# Side-chain edits in a nanobody against a Latilactobacillus bacteriocin immunity protein

Target, a bacteriocin immunity protein from Latilactobacillus: MKNMPISRQQQIVTLLINLKYELSRQDSIELTTECIDNLTQPELNDFMINVALNQFLKEMTNLIGFEGLKLNQNAAEIVAQLKELSLKKTGRSPLSSLLFSSLFGNW

Starting binder, a 123-residue nanobody (VHH): QVQLVETGGGLVQAGGSLRLSCVASGGNSIILGVGWFRQAPGKERDFVAGIIWFDGTAYYQDSVKGRFTISRDNAKNTVYLQMNSLKPEDTAVYYCKAVGASRDRGYERYSVWGRGTLVTVSS

The predicted pose of the binder on its target:
């Protein structure tokens, strides 16, 4: 557990957990859960993280594009951030206010 | 499920300071965020401050900005609320709330509350 990178891996896992919370269609929930499980394994490196994330995004894009999955606004923004992280090691951080509202309510 | 215990409450004169602690224990959980809330007599529980776990970003109710600071110590699974320049209107029971997820619950997001710690600010 202490071997996990604090910033990038934790950010991806946090985004996936919050994406799962926003999803209602069971196949998308199961896909997201599988990715979380893969990314919480011990001894991950950047290559393994990228492979898991890219496979998840490929399958999620298929559900949206060809199998009728509709994402609400929060879910769509989370997927966009995950795509940014798949292309770079560091994602953009403007999602903190969206995550804050989701975690603690509108205050 | 994680369990939360608040400590550090007490009686203090206006203008004084207190530091609250929220210790998280138990469970194999991924913590997503921790927040402090307070409930004054006859009022609903209100947000005070919160921290997003992965990047440490902190948020504050307007009435406490500049006086209160939320921080964390990952090694001790502890979140702190430093309260300075306390006022009688800060009198309340202070609760910490954690939002997490764990593998044994399919990474379903959950929230838990601590038992609360009383802060009394005398004039």

The site is largely helical. On the target it spans a hydrophobic patch (L99, F100, L103, F104 and W107), the nearby S96, S97 and S102, and helical surfaces from Q11 to Y21 and from T33 to T40. The nanobody meets it with all three CDRs and with framework residues F37 and F47. Numbering is sequential along each chain and follows no antibody scheme.

All structures and binding effects described here are computed predictions, not experimental measurements. Each mutant is made from, and compared with, the baseline, meaning the best design up to that point.

## 1. I52V and Y59Q

The CDR2 edits I52V and Y59Q are together predicted to be neutral. The smaller V52 still meets target L99 and F100, and exchanges F104 for L103. Q59 stays against F100 but gives up the tyrosine's packing with target S96 and its hydrogen bonds to the S96 and S97 backbone. Binder W53 gains contact with target I6, and binder Y107 with target I17, which may offset the losses. Neither edit is kept.

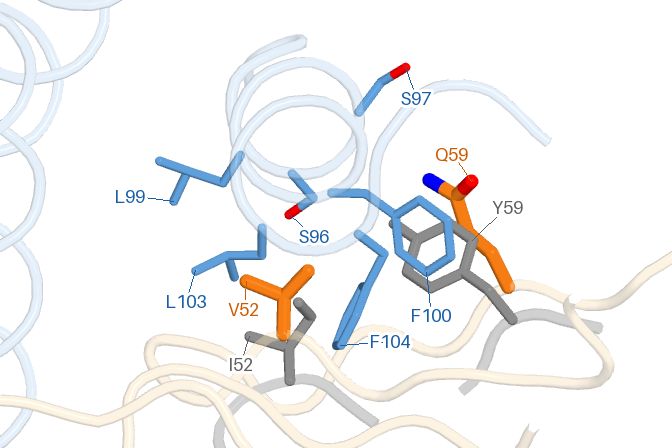
I52V and Y59Q near target S96, S97, L99, F100, L103 and F104, with old side chains in gray, new ones in orange and target residues in blue. Dashes in these pictures mark polar contacts in a single prediction; a bond that most other predictions lack is treated as absent in the text.

## 2. Y59F and G106N

With Y59F in CDR2 and G106N in CDR3, the modelled interface is about as good as before, and the baseline stands. Lacking the hydroxyl, F59 loses the hydrogen bonds to the target backbone but rests against S96, S97 and F100. N106 preserves the glycine's backbone hydrogen bond to target K20 and reaches target T33, which binder Y107 no longer contacts.

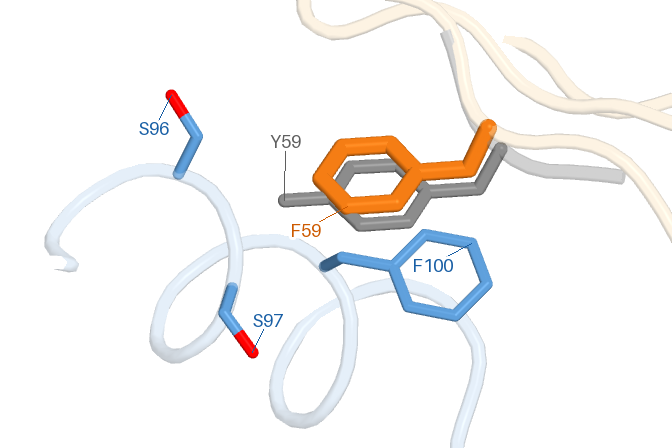
Y59F beside target S96, S97 and F100.

## 3. G35W

G35W, in CDR1, is predicted to be strongly deleterious and is discarded. The glycine only grazes target F104, and the mutant cannot be placed reliably on the target. A plausible reading is that an indole has no room here, either against the target or within the nanobody.

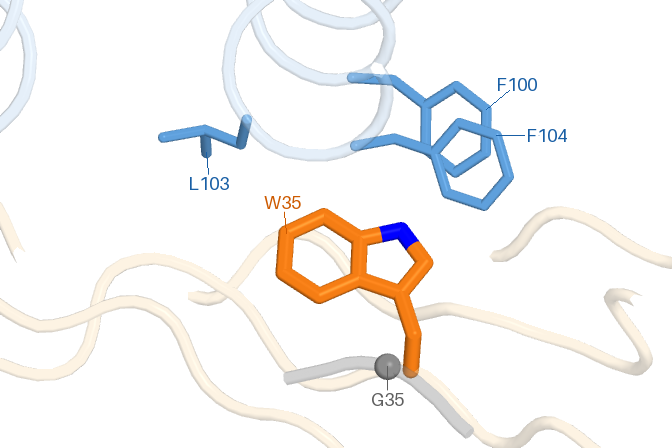
G35W with target F100, L103 and F104.

## 4. T57S and R109W

When T57S in CDR2 is combined with R109W in CDR3, the modelled interface deteriorates sharply, and both are dropped. In the baseline, T57 touches target S96, while R109 lies against target Y21 and hydrogen-bonds to N18 and to the side chain and backbone of S102. The mutant yields no trustworthy complex. Tryptophan probably cannot reproduce the arginine's polar network, although the effects of the two edits are not separated.

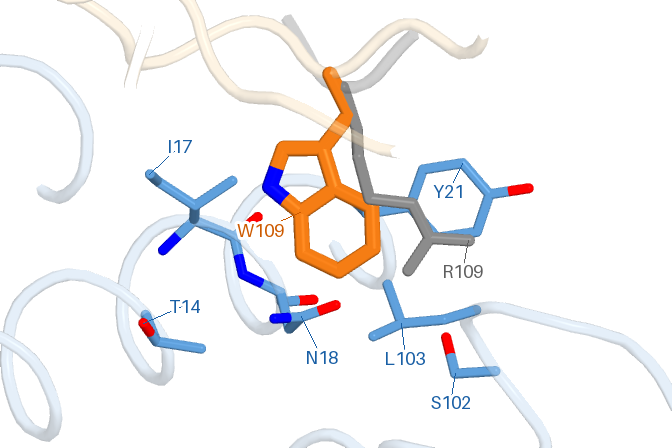
R109W, laid onto the earlier design's pose, with target T14, I17, N18, Y21, S102 and L103.

## 5. L32F and V34A

The CDR1 pair L32F and V34A is predicted to be highly deleterious and is not retained. L32 normally sits among target T14, I17 and L103, whereas V34 has only marginal contact with target F104. The mutant's binding orientation is uncertain. The ring may crowd the leucine's site, or alanine may leave the loop poorly supported.

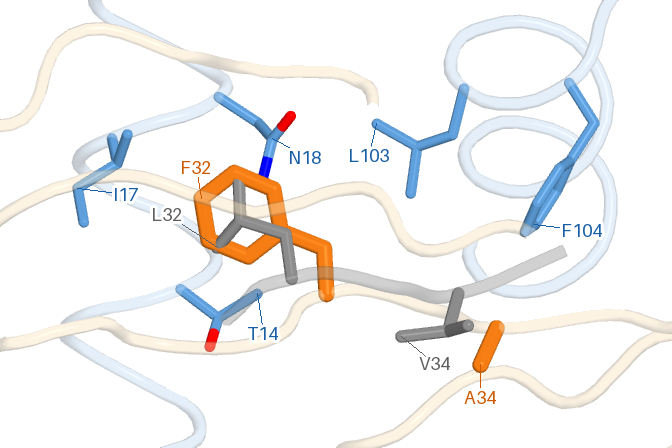
L32F and V34A near target T14, I17, N18, L103 and F104.

## 6. G33W

With G33W in CDR1, the modelled interface deteriorates severely, so the glycine stays. G33 lies at the edge of contact with target L103 and F104, and no dependable arrangement emerges for the tryptophan mutant. As at binder position 35, sparse contact need not mean that there is space to fill.

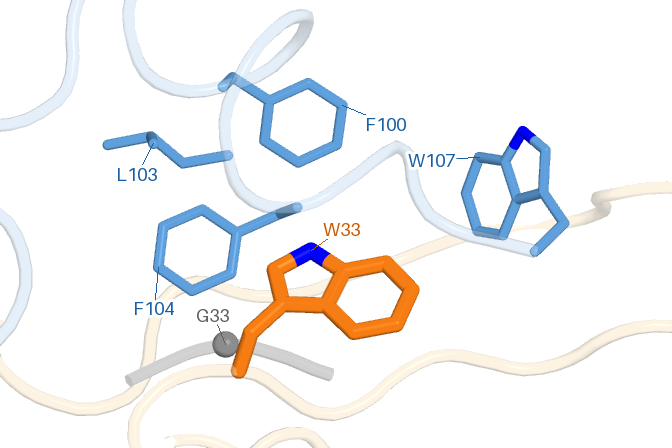
G33W with target F100, L103, F104 and W107.

## 7. G33P

G33P is predicted to be strongly deleterious and is rejected. What replaces the glycine's faint contact with target L103 and F104 is unknown, because the complex is too uncertain to interpret. Proline is much smaller than tryptophan but restricts the backbone, so the two results suggest a need for glycine's minimal size, its conformational freedom, or both.

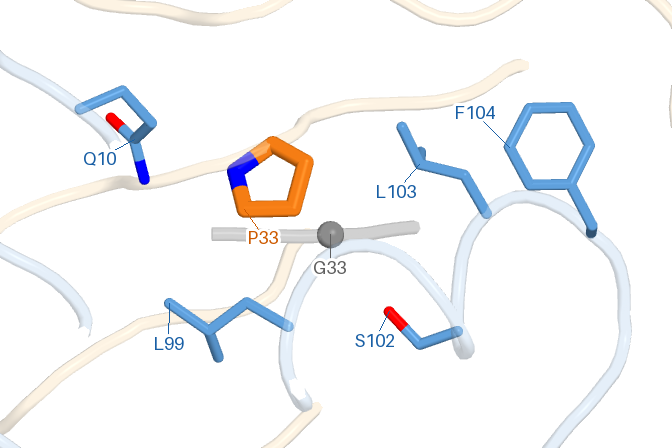
G33P near target Q10, L99, S102, L103 and F104.

## 8. R109L

The single CDR3 edit R109L makes the modelled interface deteriorate greatly and is not kept. Leucine's side chain cannot supply the arginine's hydrogen bonds to target N18 and S102, and the mutant has no well-defined placement. Hydrophobic character alone appears insufficient beside target Y21.

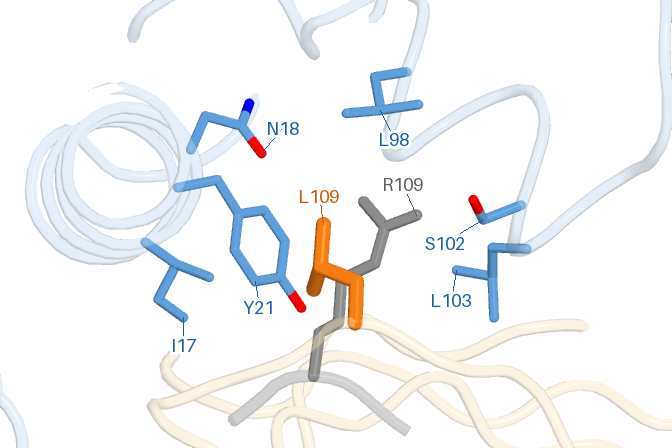
R109L among target I17, N18, Y21, L98, S102 and L103.

## 9. R103K and Y107W

Together, R103K and Y107W in CDR3 are predicted to be beneficial, and both enter the baseline. R103 forms a salt bridge with target D37, which K103 scarcely reaches. Binder Y107 contacts target T33, I36 and D37 and hydrogen-bonds to D37 and T40. Its tryptophan replacement lies against K20, I36 and T40 and still hydrogen-bonds to D37.

Elsewhere, binder T57 loses contact with target S96, and binder G106 loses its backbone hydrogen bond to target K20. The broad indole, which combines a nonpolar face with an NH donor, may outweigh these losses, but neither edit is tested alone.

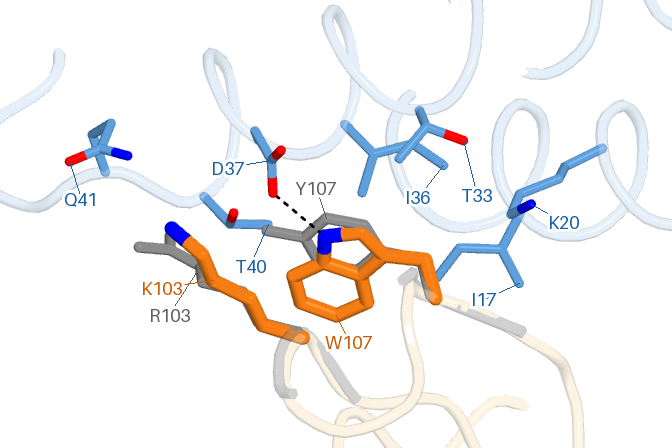
Y107W and R103K with target I17, K20, T33, I36, D37, T40 and Q41.

## 10. F54Y

With F54Y in CDR2, the modelled interface improves, and the edit is carried forward. In the baseline, F54 contacts target Q10, Q11, T14 and L99. Y54 settles against Q11, L15 and L99, makes a backbone hydrogen bond to Q11, and hydrogen-bonds to target Q81. The hydroxyl probably helps by finding a polar partner while the ring remains packed.

Binder I52 and T57 also pick up contact with target S96, and framework R72 gains a backbone hydrogen bond to target N3.

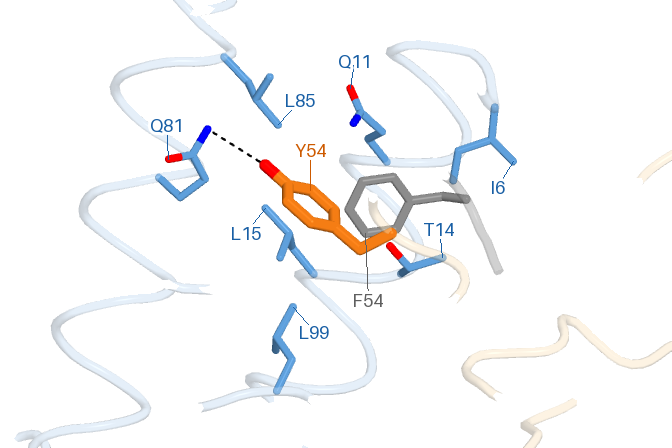
F54Y among target I6, Q11, T14, L15, Q81, L85 and L99.

## 11. R109E

The charge reversal R109E is predicted to be severely deleterious, leaving the baseline unchanged. Here R109 contacts target I17, Y21 and L103 and hydrogen-bonds to N18 and S102, whereas E109 retains only Y21. Glutamate is shorter and cannot donate to a backbone carbonyl, which likely explains part of the cost. The salt bridge from binder E108 to target K20 also disappears, as do the contacts of binder I52 with target S96 and binder K97 with target F104.

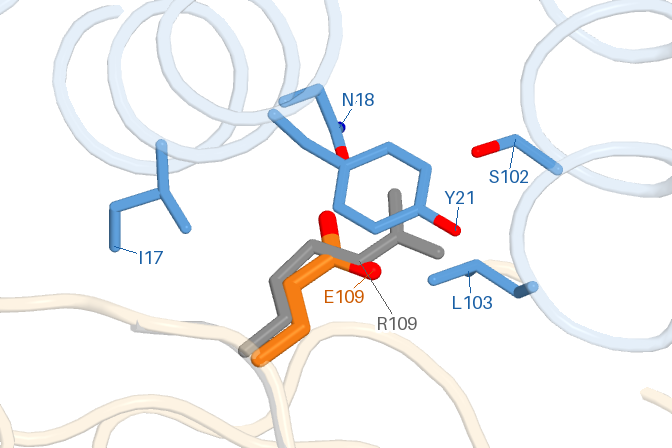
R109E beside target I17, N18, Y21, S102 and L103.

## 12. Y59E

Y59E is predicted to be neutral and is not adopted. E59 keeps contact with target F100 but loses the packing with S97 and the hydrogen bonds to the S96 and S97 backbone. Binder K97 and V99 also lose contact with target F104. Mutants carrying glutamine, phenylalanine or glutamate here all match their baselines, suggesting that these hydrogen bonds add little net stability.

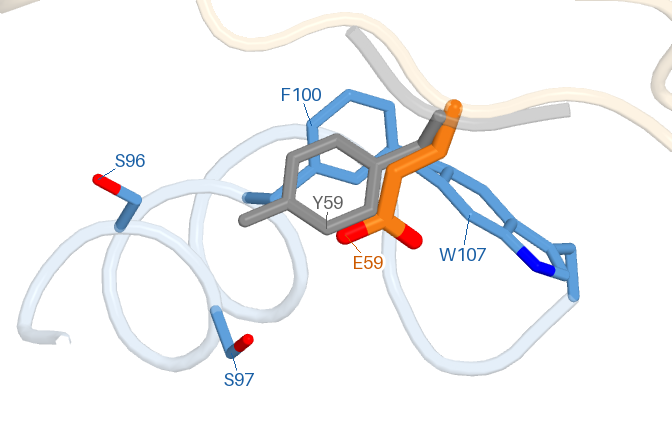
Y59E near target S96, S97, F100 and W107.

## 13. R109V

With R109V, the modelled interface deteriorates sharply, and arginine is retained. Valine touches target Y21 but loses I17, L103 and the hydrogen bonds to N18 and S102. Binder Y54 gains target T14, while binder I52 loses target S96 and binder R72 loses its bond to target N3. Every replacement tried at position 109 is consistent with a need for arginine's reach and hydrogen-bond donors.

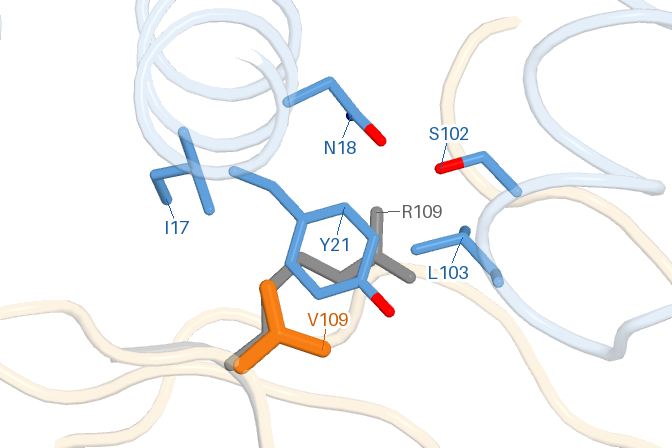
R109V with target I17, N18, Y21, S102 and L103.

## 14. G35F and A101Y

Pairing G35F in CDR1 with A101Y in CDR3 is predicted to be highly deleterious, and neither is kept. In the baseline, G35 brushes target F104 and A101 sits against target I17. With both rings added, the nanobody has no reliable position on the target. Crowding at position 35 would agree with G35W, so the effect of A101Y remains unresolved.

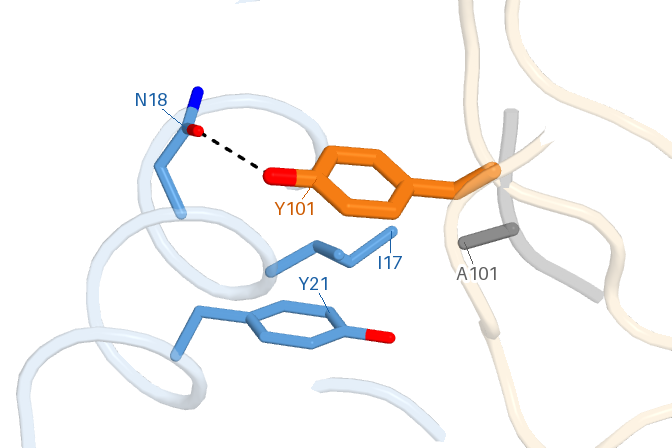
A101Y near target I17, N18 and Y21.

## 15. L32F and W53R

With L32F in CDR1 and W53R in CDR2, the modelled interface deteriorates greatly, and the pair is discarded. F32 meets the same target residues as leucine (T14, I17 and L103), and R53 engages target I6, which W53 only skims. The losses lie elsewhere: binder I30 leaves target I17, binder W107 leaves target K20, and binder N74 loses its hydrogen bond to the backbone of target M4. The larger F32 might displace its neighbours, but the contacts do not clearly explain so large an effect or assign it to either edit.

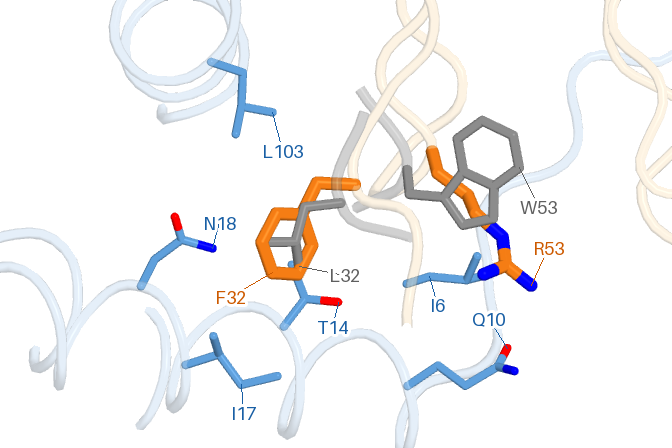
L32F and W53R with target I6, Q10, T14, I17, N18 and L103.

## 16. L32Y

On its own, L32Y is predicted to be strongly deleterious, so leucine remains. L32 bridges target T14, I17 and L103, whereas the tyrosine mutant gives no credible binding geometry. Taken with both L32F mutants, this suggests that the site suits a branched aliphatic side chain better than a larger, rigid ring.

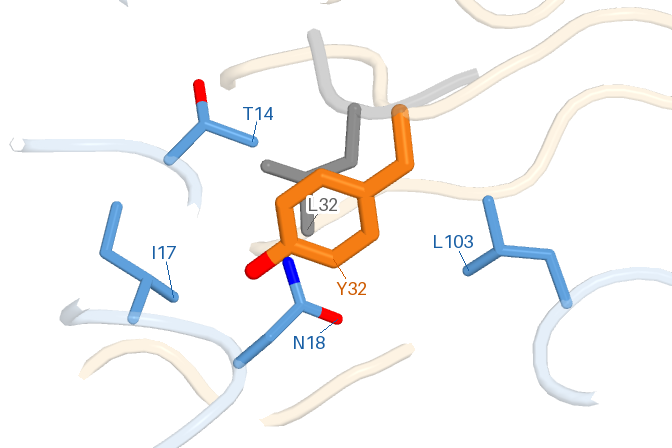
L32Y beside target T14, I17, N18 and L103.

## 17. Y54F and W107V

When the binder carries Y54F and W107V, the modelled interface deteriorates severely, and the baseline holds. F54 keeps the packing with target Q11, L15 and L99 but lacks the hydrogen bonds to Q11 and Q81. V107 still touches target I17 and I36 and makes a backbone hydrogen bond to K20, but loses the indole's packing with K20 and T40 and its bond to D37. Binder K97 also loses target F104. Since F54Y alone is predicted to help, its reversal probably contributes, and the smaller valine may add to the cost.

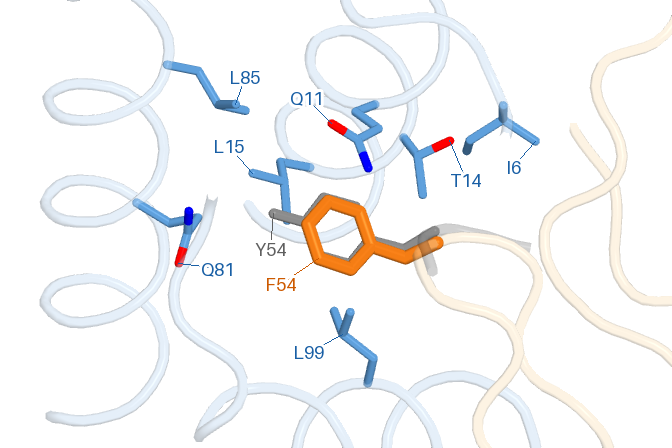
Y54F among target I6, Q11, T14, L15, Q81, L85 and L99.

## 18. W53Y and K97N

The combination of W53Y in CDR2 and K97N in CDR3 is predicted to be beneficial and becomes the baseline. Y53, like the tryptophan, hardly reaches target I6, and N97 has less contact with target F104 than the lysine. Near the target's N-terminus, binder I51 gains packing with N3 and binder I70 gains a backbone hydrogen bond to it, while binder N74 loses its bond to the target M4 backbone. The edited residues' own contacts do not explain the gain, which may be indirect and cannot be credited to either edit.

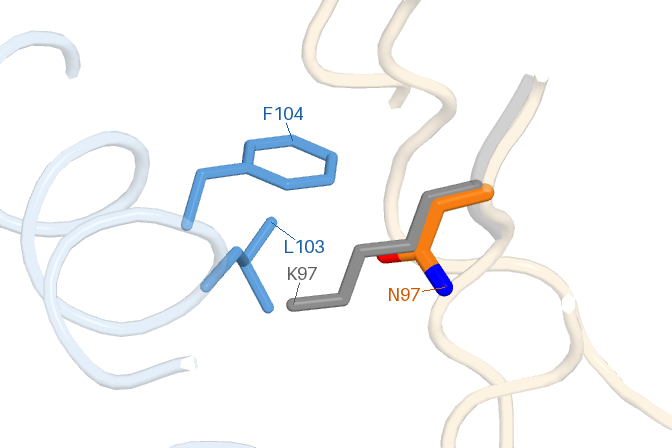
K97N near target L103 and F104.

## The best design

The best design is mutant 18, which carries W53Y, F54Y, K97N, R103K and Y107W. Its interface is modelled with confidence and is predicted to be far better than that of the starting nanobody.

Final sequence: QVQLVETGGGLVQAGGSLRLSCVASGGNSIILGVGWFRQAPGKERDFVAGIIYYDGTAYYQDSVKGRFTISRDNAKNTVYLQMNSLKPEDTAVYYCNAVGASKDRGWERYSVWGRGTLVTVSS

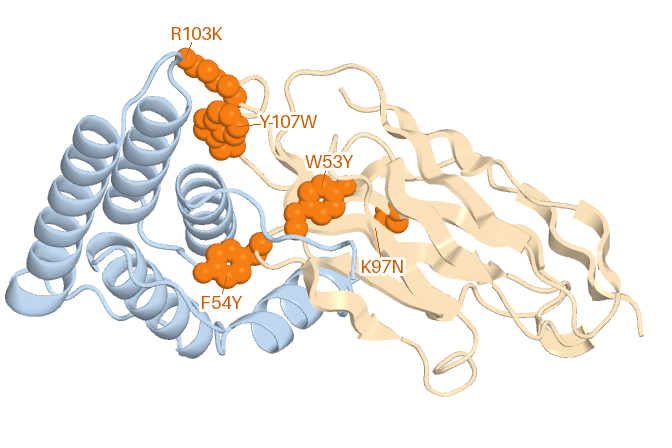
The whole final complex, with the target in pale blue, the binder in pale orange and the side chains that differ from the start as orange spheres.

## What this target wants from a binder

The predictions favor a hydrophobic centre bordered by side chains that both pack and hydrogen-bond. Binder L32, F37, F47, I52 and V99 cover the target's L99, F100, L103 and F104, although F37, F47 and V99 of the binder are untested by edits. Around them, the favored residues are arginine at binder position 109 for target N18 and S102, and tyrosine at 54 for target Q11 and Q81. Tryptophan at binder position 107 appears to suit target K20, I36, D37 and T40, with support from paired edits only. Binder position 59 is permissive, and every side chain tried there keeps contact with target F100.

The predictions argue against replacing binder R109 with a hydrophobic or acidic residue, and against removing the Y54 hydroxyl together with the binder's W107 indole. In CDR1 they favor keeping leucine at 32 and glycine at 33 and 35, avoiding aromatic rings at all three positions and proline at 33.